# Designing a minibinder for a Pseudomonas DUF7716 protein

The target is a DUF7716 domain-containing protein from Pseudomonas, possibly just one domain of it. Its binding site spans loops, strands and helices, mixing acidic side chains with hydrophobic ones.

Target sequence: MLMSKINTKESTTIASVIEAVQSGSVNIDDLCVYAEEDVDDISLELICYLDEYPTVSGDIEVFSDFVVSNNLELVYYGQQFKDVVINVLSQKKSASLEEVLSALNYYLENDDFLEVN

Starting binder, with 68 residues and two helices: MSAEAARRLAAKRHFFAKVRKFERHLRRFIREYGESSDPEERRELTDQLIGNTIEFIGDIIAYRRALQ

Co-folded model of the target and the binder:
Amino acid sequence: MLMSKINTKESTTIASVIEAVQSGSVNIDDLCVYAEEDVDDISLELICYLDEYPTVSGDIEVFSDFVVSNNLELVYYGQQFKDVVINVLSQKKSASLEEVLSALNYYLENDDFLEVN
Amino acid sequence: MSAEAARRLAAKRHFFAKVRKFERHLRRFIREYGESSDPEERRELTDQLIGNTIEFIGDIIAYRRALQ
Repeated sequence: MLMSKINTKESTTIASVIEAVQSGSVNIDDLCVYAEEDVDDISLELICYLDEYPTVSGDIEVFSDFVVSNNLELVYYGQQFKDVVINVLSQKKSASLEEVLSALNYYLENDDFLEVN
Repeated sequence: MSAEAARRLAAKRHFFAKVRKFERHLRRFIREYGESSDPEERRELTDQLIGNTIEFIGDIIAYRRALQ
């Protein structure tokens, strides 16, 4: 059994992040998922980074130096990412990476959890 | 941090996510509308934008209520 190691501020893929959340090898609650460009939908092969939540100063989000200097875009708050993954697994514990991905994209579009069969 | 402060932070982050969602919808509209030459397709795209905008207005109202 190979366990994914995901370090903050280090390039990875959405697929690896999903696997790490499913296995519990990363606790994403206090992290966010960032990508190099603003995308309509995420894909399993999308290059992404885990880093801290932005701080909130007044009514604006202030991103870390790493996020700003690398021109990254926030894709997912970690709590929401984890909530979607857990929700899919609660419906179908054998859910494939593609099924989890579909739910993640559904949530981005609809702010709701996808029903998985 | 106090429970009230945590609740306000969560409300702000929830709203910031809605802002990003609307921003994605707007970017998609600009790209697709600008690339289209079909009047029917363009009409459908503006209908989608109208719907997305109405939803976002609702998100703004909900945010204002959450801040009291």

All structures and outcomes here are computed, not measured, and come from assessing predicted interfaces. Each candidate makes substitutions in the baseline, the best binder so far.

## Candidate 1: arginine 24 to alanine

Problem: What happens when this first-helix side chain shrinks to a methyl group?

Solution: Predicted binding is far weaker. Binder Arg24 hydrogen-bonds to the backbone of target Leu108, which alanine's side chain cannot do. The candidate has no reliable placement, suggesting that arginine's reach or charge helps anchor the helix.

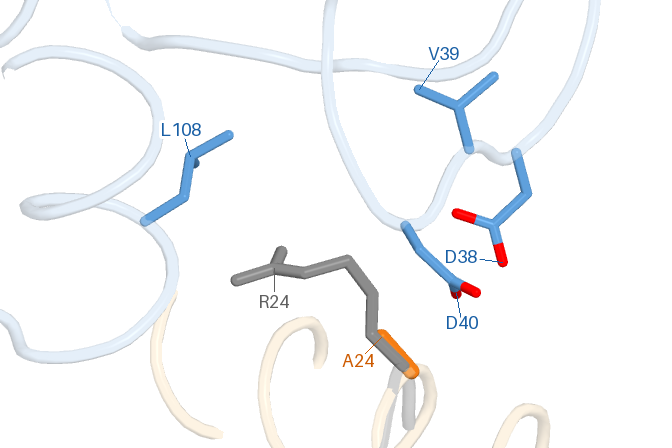
Arginine 24 (gray) to alanine (orange), overlaid on the baseline pose near target Asp40 and Leu108 (blue). The close-ups each come from a single predicted structure, whose polar contacts are dashed; the discussion ignores those that don't recur across predictions.

## Candidate 2: lysine 12 to asparagine, arginine 24 to alanine

Problem: How does the first helix fare with both positions neutral?

Solution: The pair is predicted to destabilize the complex greatly, leaving its arrangement uncertain. Binder Lys12 normally bonds to target Asp59 and the Gly58 backbone. Alanine at 24 is already damaging alone, so asparagine's share is unknown.

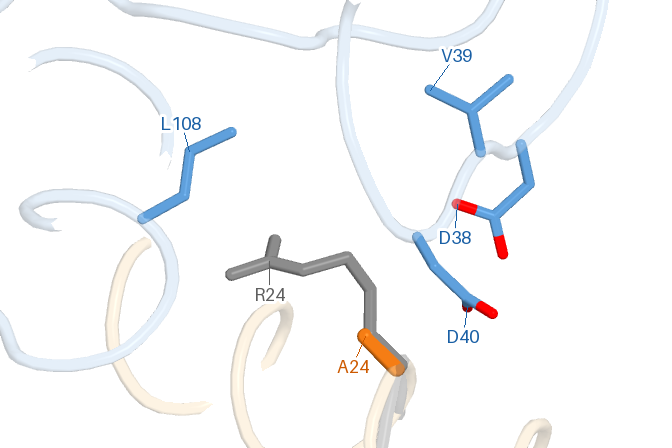
Arginine 24 to alanine, overlaid on the baseline pose near target Asp40 and Leu108.

## Candidate 3: arginine 13 to tyrosine, glutamate 23 to arginine

Problem: What do an aromatic ring and a charge reversal do on the first helix?

Solution: The modelled interface improves, making this the baseline. Binder Tyr13 keeps arginine's contacts with target Tyr53, Pro54 and Tyr77, adds packing against Val56, and bonds to Tyr77 through its own backbone. Binder Phe16 also gains target Ile60. Binder Arg23 only grazes target Glu73, though its charge may suit the acidic surroundings. Either substitution could be responsible.

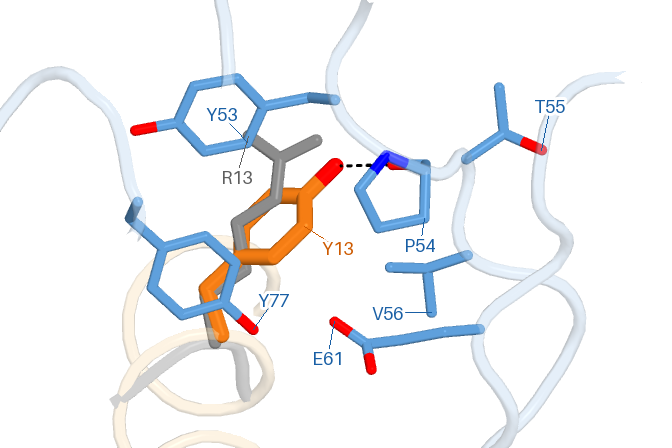
Arginine 13 to tyrosine among target Tyr53, Pro54, Val56 and Tyr77.

## Candidate 4: alanine 6 to arginine

Problem: Does extra positive charge early in the first helix matter?

Solution: Predicted binding is essentially unchanged, and the baseline stays. Neither side chain makes lasting contact with the target, so the charge is probably too distant to count.

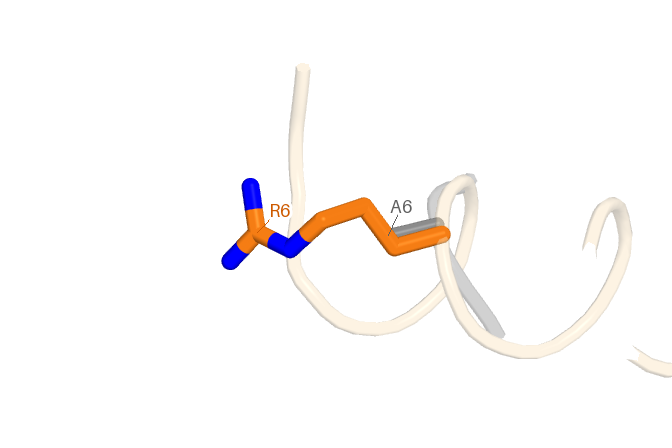
Alanine 6 to arginine, with no target residue close enough to draw.

## Candidate 5: phenylalanine 16 to asparagine, lysine 18 to arginine, arginine 31 to methionine, glutamate 55 to isoleucine

Problem: What follows from these changes across both helices?

Solution: The modelled interface deteriorates severely, with no dependable docking. In the baseline, binder Phe16 lies against target Val56 and Asp59 through Glu61, while binder Lys18 and Arg31 pair with target Asp111 and Asp40, respectively. Losing the ring or Arg31's charge plausibly outweighs any relief from removing binder Glu55 near target Asp111.

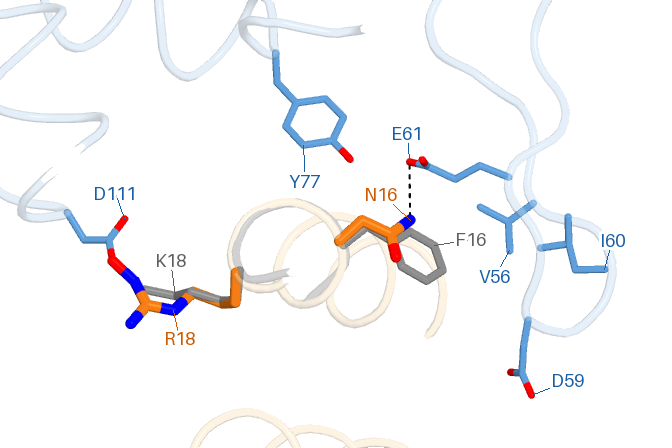
Phenylalanine 16 to asparagine and lysine 18 to arginine, with target Val56, Ile60 and Asp111.

## Candidate 6: arginine 24 to aspartate, arginine 31 to methionine

Problem: What if these first-helix arginines become acidic and nonpolar?

Solution: Predicted binding is much weaker, and the binder's position is unresolved. Both arginines contact target Asp40 in the baseline. Aspartate would likely repel it, and methionine cannot form a salt bridge.

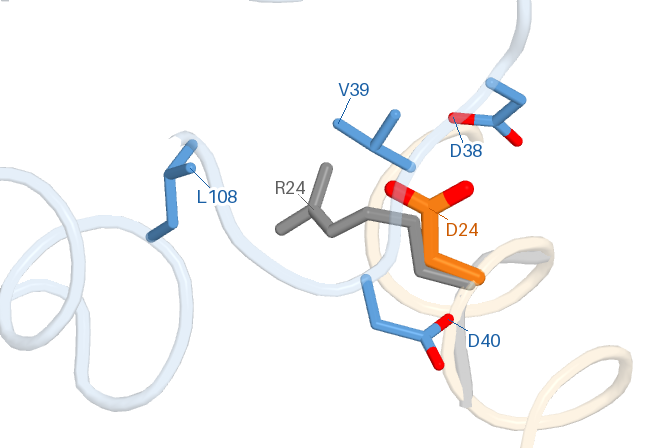
Arginine 24 to aspartate, overlaid on the baseline pose near target Asp38, Asp40 and Leu108.

## Candidate 7: tyrosine 13 to arginine, alanine 17 to glutamine, asparagine 52 to aspartate, leucine 67 to methionine

Problem: How does restoring binder Arg13 combine with substitutions on both helices?

Solution: The set is predicted to stabilize the complex and becomes the baseline. Binder Ala17 rested against target Tyr77; the longer Gln17 hydrogen-bonds to target Gln80. Binder Arg13 retains packing with target Tyr53 and Tyr77, while the second-helix substitutions stay off the interface.

Salt bridges also shift. Binder Arg24 gains target Glu109, binder Arg27 gains target Glu73, and binder Arg28 moves from target Glu109 to Asp40, while binder Lys21 loses target Asp111. No single substitution can be credited.

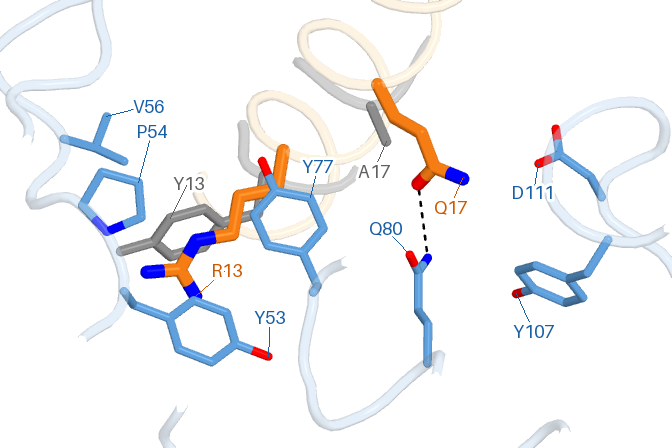
Tyrosine 13 to arginine and alanine 17 to glutamine, with target Tyr53, Tyr77 and Gln80.

## Candidate 8: arginine 13 to methionine, arginine 27 to asparagine

Problem: How do neutral side chains compare at these first-helix positions?

Solution: Predicted binding is weaker. Binder Met13 still lies against target Tyr53 and Tyr77, but binder Asn27 replaces salt bridges to target Asp38 and Glu73 with a hydrogen bond to Asp38. Binder Arg24 also loses target Asp40 and Glu109, so reduced charge pairing is a likely cause.

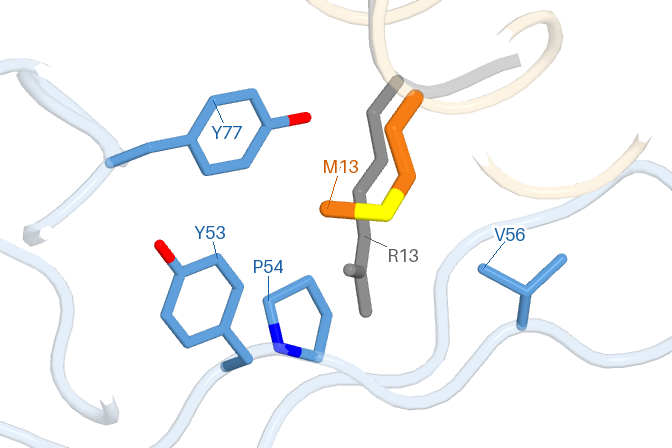
Arginine 13 to methionine beside target Tyr53 and Tyr77.

## Candidate 9: lysine 12 to arginine, arginine 24 to lysine

Problem: What happens when these positive first-helix residues trade places?

Solution: The modelled interface deteriorates. Binder Arg12 keeps the bonds to target Gly58 and Asp59. Binder Lys24 keeps the bridge to target Glu109 and even adds a bond to the target's Asp40 backbone. These contacts do not explain the decline.

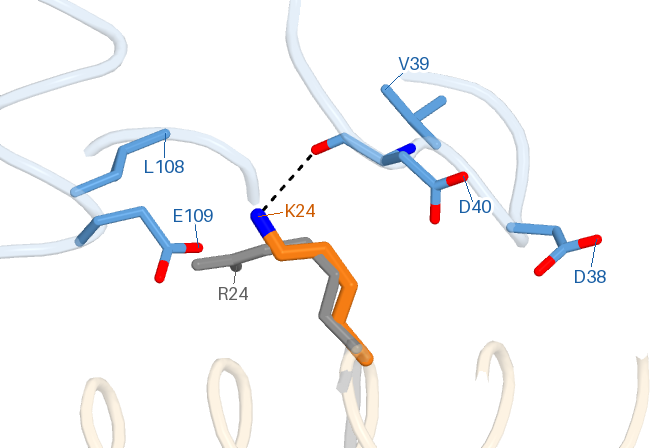
Arginine 24 to lysine near target Val39, Asp40 and Glu109.

## Candidate 10: arginine 13 to isoleucine, glutamine 17 to lysine

Problem: What does moving a positive charge one turn along the first helix do?

Solution: It is predicted to destabilize the complex greatly. Binder Ile13 only brushes target Val56 and Tyr77, perhaps because its short, branched shape cannot spread across the target's tyrosines as arginine, tyrosine and methionine do. Binder Lys17 trades target Gln80 for a salt bridge with Asp111, and binder Arg24 loses target Glu109.

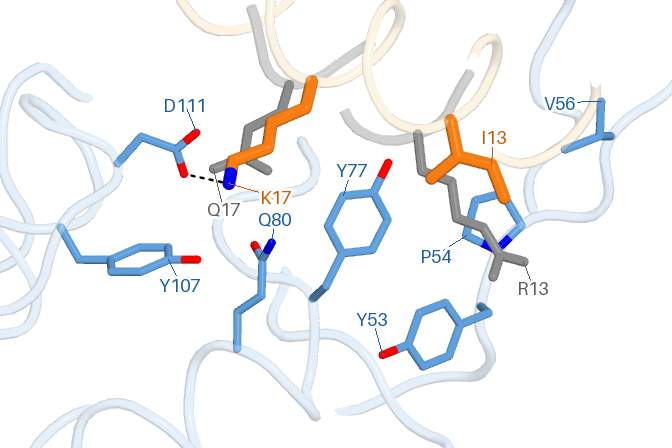
Arginine 13 to isoleucine and glutamine 17 to lysine, with target Tyr77, Gln80 and Asp111.

## Candidate 11: leucine 9 to glutamine

Problem: How does a polar side chain fare at this first-helix position?

Solution: Predicted binding is weaker. Both side chains touch target Val56, but leucine's hydrocarbon probably suits valine better than an amide does. Elsewhere, binder Arg13 gains contacts while binder Arg28 loses its bridge to target Asp40.

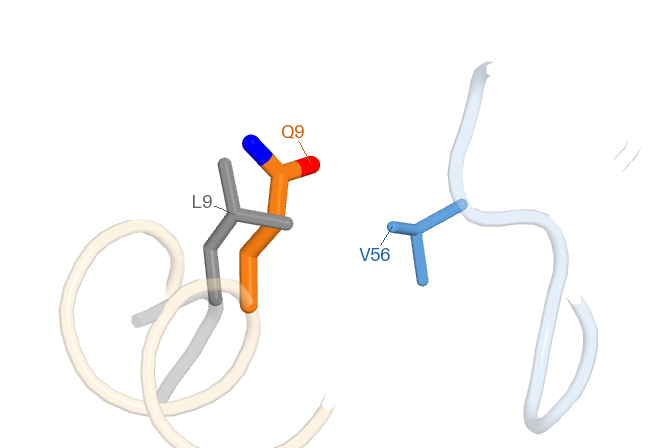
Leucine 9 to glutamine beside target Val56.

## Candidate 12: leucine 49 to phenylalanine

Problem: What does a larger hydrophobic residue do on the second helix?

Solution: Predicted binding is stronger, and this becomes the baseline. The contacts offer no explanation: neither residue steadily touches the target, binder Lys12 loses its bridge to target Asp59, and binder Arg24 leaves target Asp40. Phenylalanine may act indirectly, through the binder's own packing.

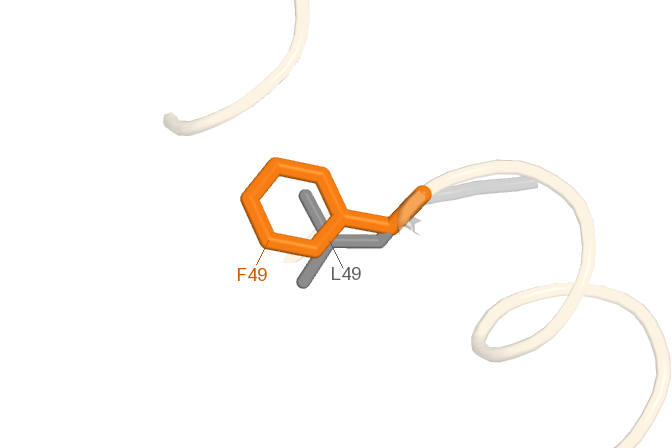
Leucine 49 to phenylalanine, with no target residue close enough to draw.

## Candidate 13: arginine 20 to methionine, arginine 27 to tyrosine

Problem: What if these first-helix side chains stay large but become uncharged?

Solution: The modelled interface deteriorates sharply, and no trustworthy arrangement emerges. Binder Arg20 ordinarily pairs with target Glu61, leans on Leu74 and hydrogen-bonds to Tyr77; methionine could imitate only the packing. Tyrosine likewise cannot reproduce binder Arg27's bridges to target Asp38 and Glu73.

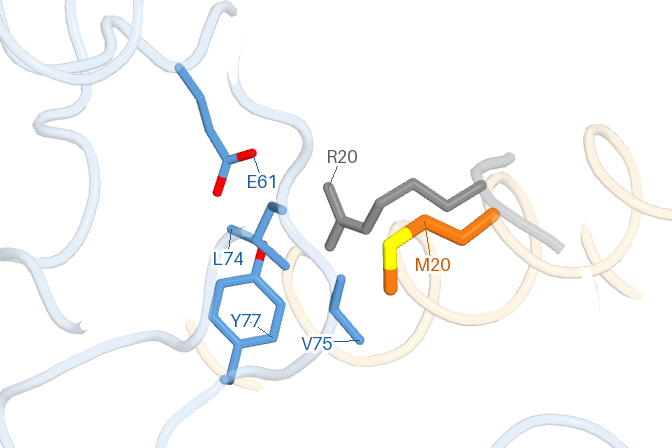
Arginine 20 to methionine near target Glu61, Leu74 and Tyr77.

## Candidate 14: lysine 12 to arginine, phenylalanine 16 to tyrosine, arginine 23 to alanine, arginine 31 to lysine

Problem: How do these mostly conservative first-helix substitutions add up?

Solution: Predicted binding is far weaker. Binder Tyr16 bonds to the target backbone at Asp59 and Ile60 but gives up packing against Val56 and Ile60. Binder Arg12 trades target Gly58 for Val56, the shorter binder Lys31 misses target Asp40, and position 23 has no steady contact either way. Bridges to target Glu73 and Glu109 also vanish, so the cost may be shared.

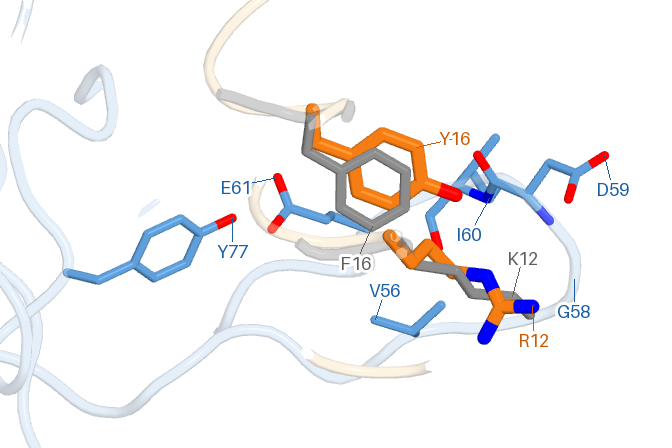
Phenylalanine 16 to tyrosine and lysine 12 to arginine, with target Val56, Asp59 and Ile60.

## Candidate 15: lysine 21 to histidine, arginine 28 to lysine

Problem: What is the effect of shorter side chains at these first-helix positions?

Solution: They are predicted to destabilize the complex. Binder His21 still hydrogen-bonds to target Glu109, though no longer to its backbone. Binder Lys28 touches target Asp40 without arginine's salt bridge, and binder Glu32 now sits near that acid, possibly adding repulsion.

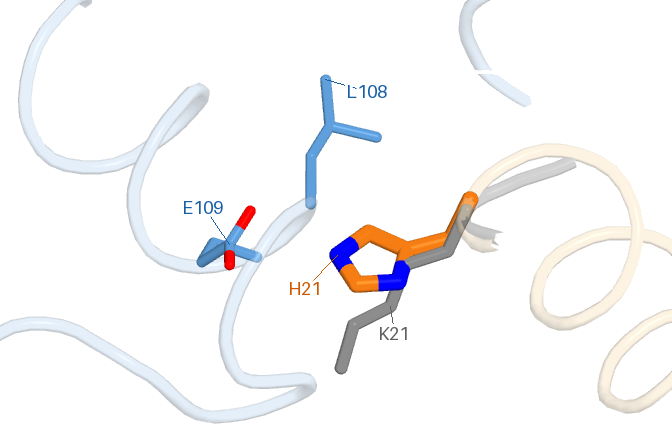
Lysine 21 to histidine beside target Leu108 and Glu109.

## Candidate 16: arginine 20 to isoleucine, lysine 21 to glutamate

Problem: How do hydrophobic and acidic neighbours fare midway along the first helix?

Solution: Predicted binding is much weaker, with no credible placement. Isoleucine cannot make binder Arg20's polar bonds to target Glu61 and Tyr77. Glutamate cannot donate binder Lys21's hydrogen bond to the target's Glu109 backbone, and probably repels nearby acids.

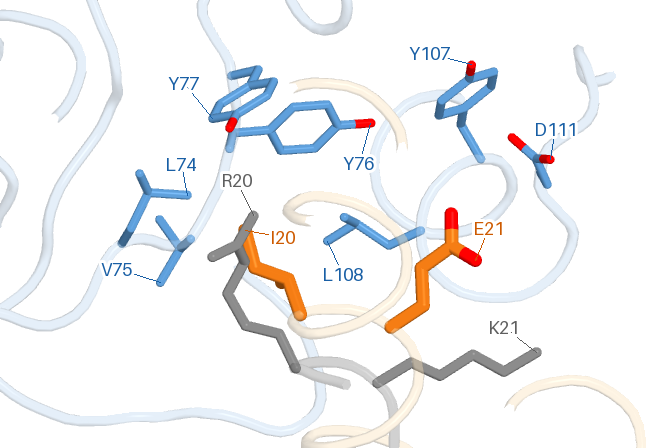
Arginine 20 to isoleucine and lysine 21 to glutamate, overlaid on the baseline pose near target Leu74, Tyr77 and Asp111.

## Candidate 17: arginine 24 to glutamate, tyrosine 63 to histidine

Problem: What comes of a first-helix charge reversal and a smaller second-helix ring?

Solution: The modelled interface deteriorates greatly. Where binder Arg24 bonded to target Leu108 and Glu109, Glu24 sits near the like-charged target Asp40. Binder His63 drops tyrosine's hydrogen bond to target Asp59, and binder Lys12's renewed bridge there apparently cannot compensate.

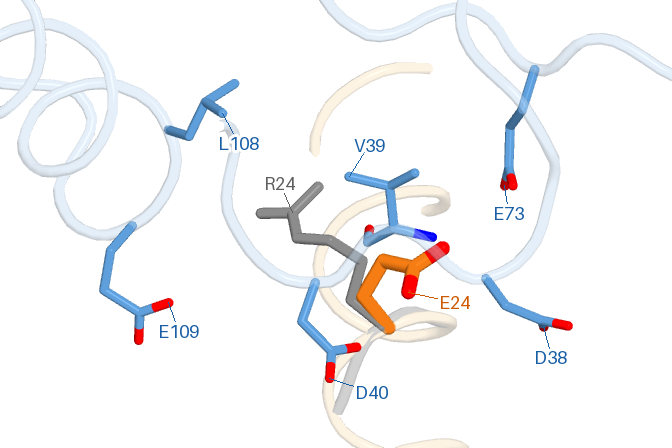
Arginine 24 to glutamate near target Asp40, Leu108 and Glu109.

## Candidate 18: lysine 21 to valine, arginine 27 to methionine

Problem: What happens when both first-helix positions turn nonpolar?

Solution: Predicted binding is weaker. Binder Val21 only skims target Leu108 and Glu109, lacking lysine's hydrogen bond, and binder Met27 loses target Asp38 and Glu73. Binder Arg24 also releases target Leu108 and Glu109. These losses seem to outweigh new bonds from binder His14 to target Asp111 and from binder Gln17, which leaves target Gln80 for the Val75 backbone.

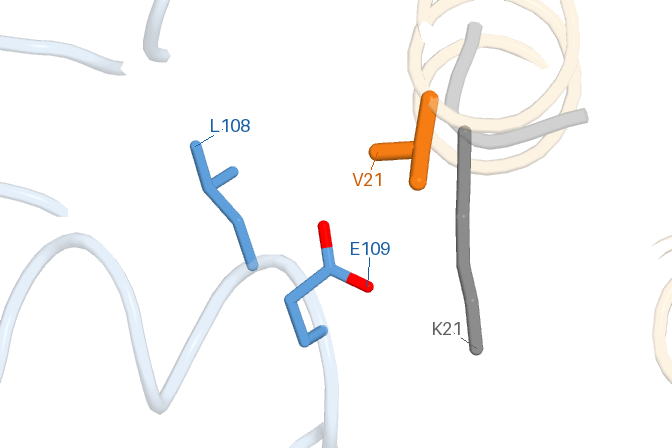
Lysine 21 to valine beside target Leu108 and Glu109.

## Candidate 19: arginine 13 to methionine, arginine 31 to tryptophan

Problem: How do large hydrophobic residues fare at these widely spaced first-helix positions?

Solution: Together they are predicted to destabilize the complex severely. Binder Met13 preserves packing with target Tyr53 and Tyr77, but binder Trp31 loses target Asp40. Although binder Lys12 regains target Asp59, binder Arg24 loses target Leu108 and Glu109, and binder Arg27 loses target Glu73, suggesting a wider loosening of the charged network.

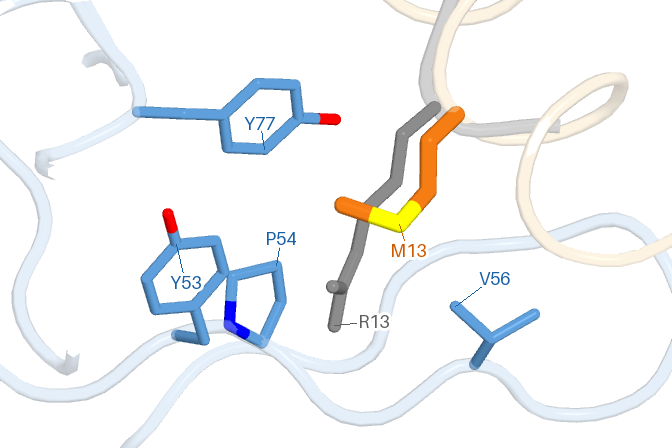
Arginine 13 to methionine near target Tyr53, Val56 and Tyr77.

## The resulting design

Candidate 12 is the overall best, with far stronger predicted binding than the start. It carries alanine 17 to glutamine, glutamate 23 to arginine, leucine 49 to phenylalanine, asparagine 52 to aspartate and leucine 67 to methionine.

Final sequence: MSAEAARRLAAKRHFFQKVRKFRRHLRRFIREYGESSDPEERRELTDQFIGDTIEFIGDIIAYRRAMQ

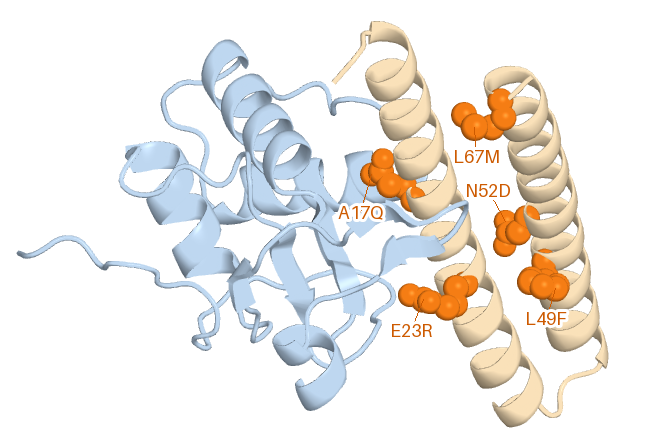
The final complex, with the target pale blue, the binder pale orange and side chains differing from the start as orange spheres.

## What this target wants from a binder

The predictions favor a positively charged first helix facing the target's acids. Binder Arg24, bonding to target Leu108 and Glu109, has the clearest support. Combined substitutions also point to binder Arg20 for target Glu61, binder Lys21 for target Glu109, binder Arg27 for target Asp38 and Glu73, and binder Arg28 and Arg31 for target Asp40.

Around target Val56, the models prefer hydrophobic binder Leu9 and Phe16. Position 13 appears to need a long or aromatic side chain against target Tyr53 and Tyr77, while binder Gln17 offers a hydrogen bond to target Gln80. Binder Phe49 is favored without any steady target contact.

The predictions argue against acids at binder positions 21 and 24, neutral replacements for salt-bridging arginines, and polar amides facing target Val56. Even lysine in place of arginine deserves caution, since every candidate containing that substitution has weaker predicted binding.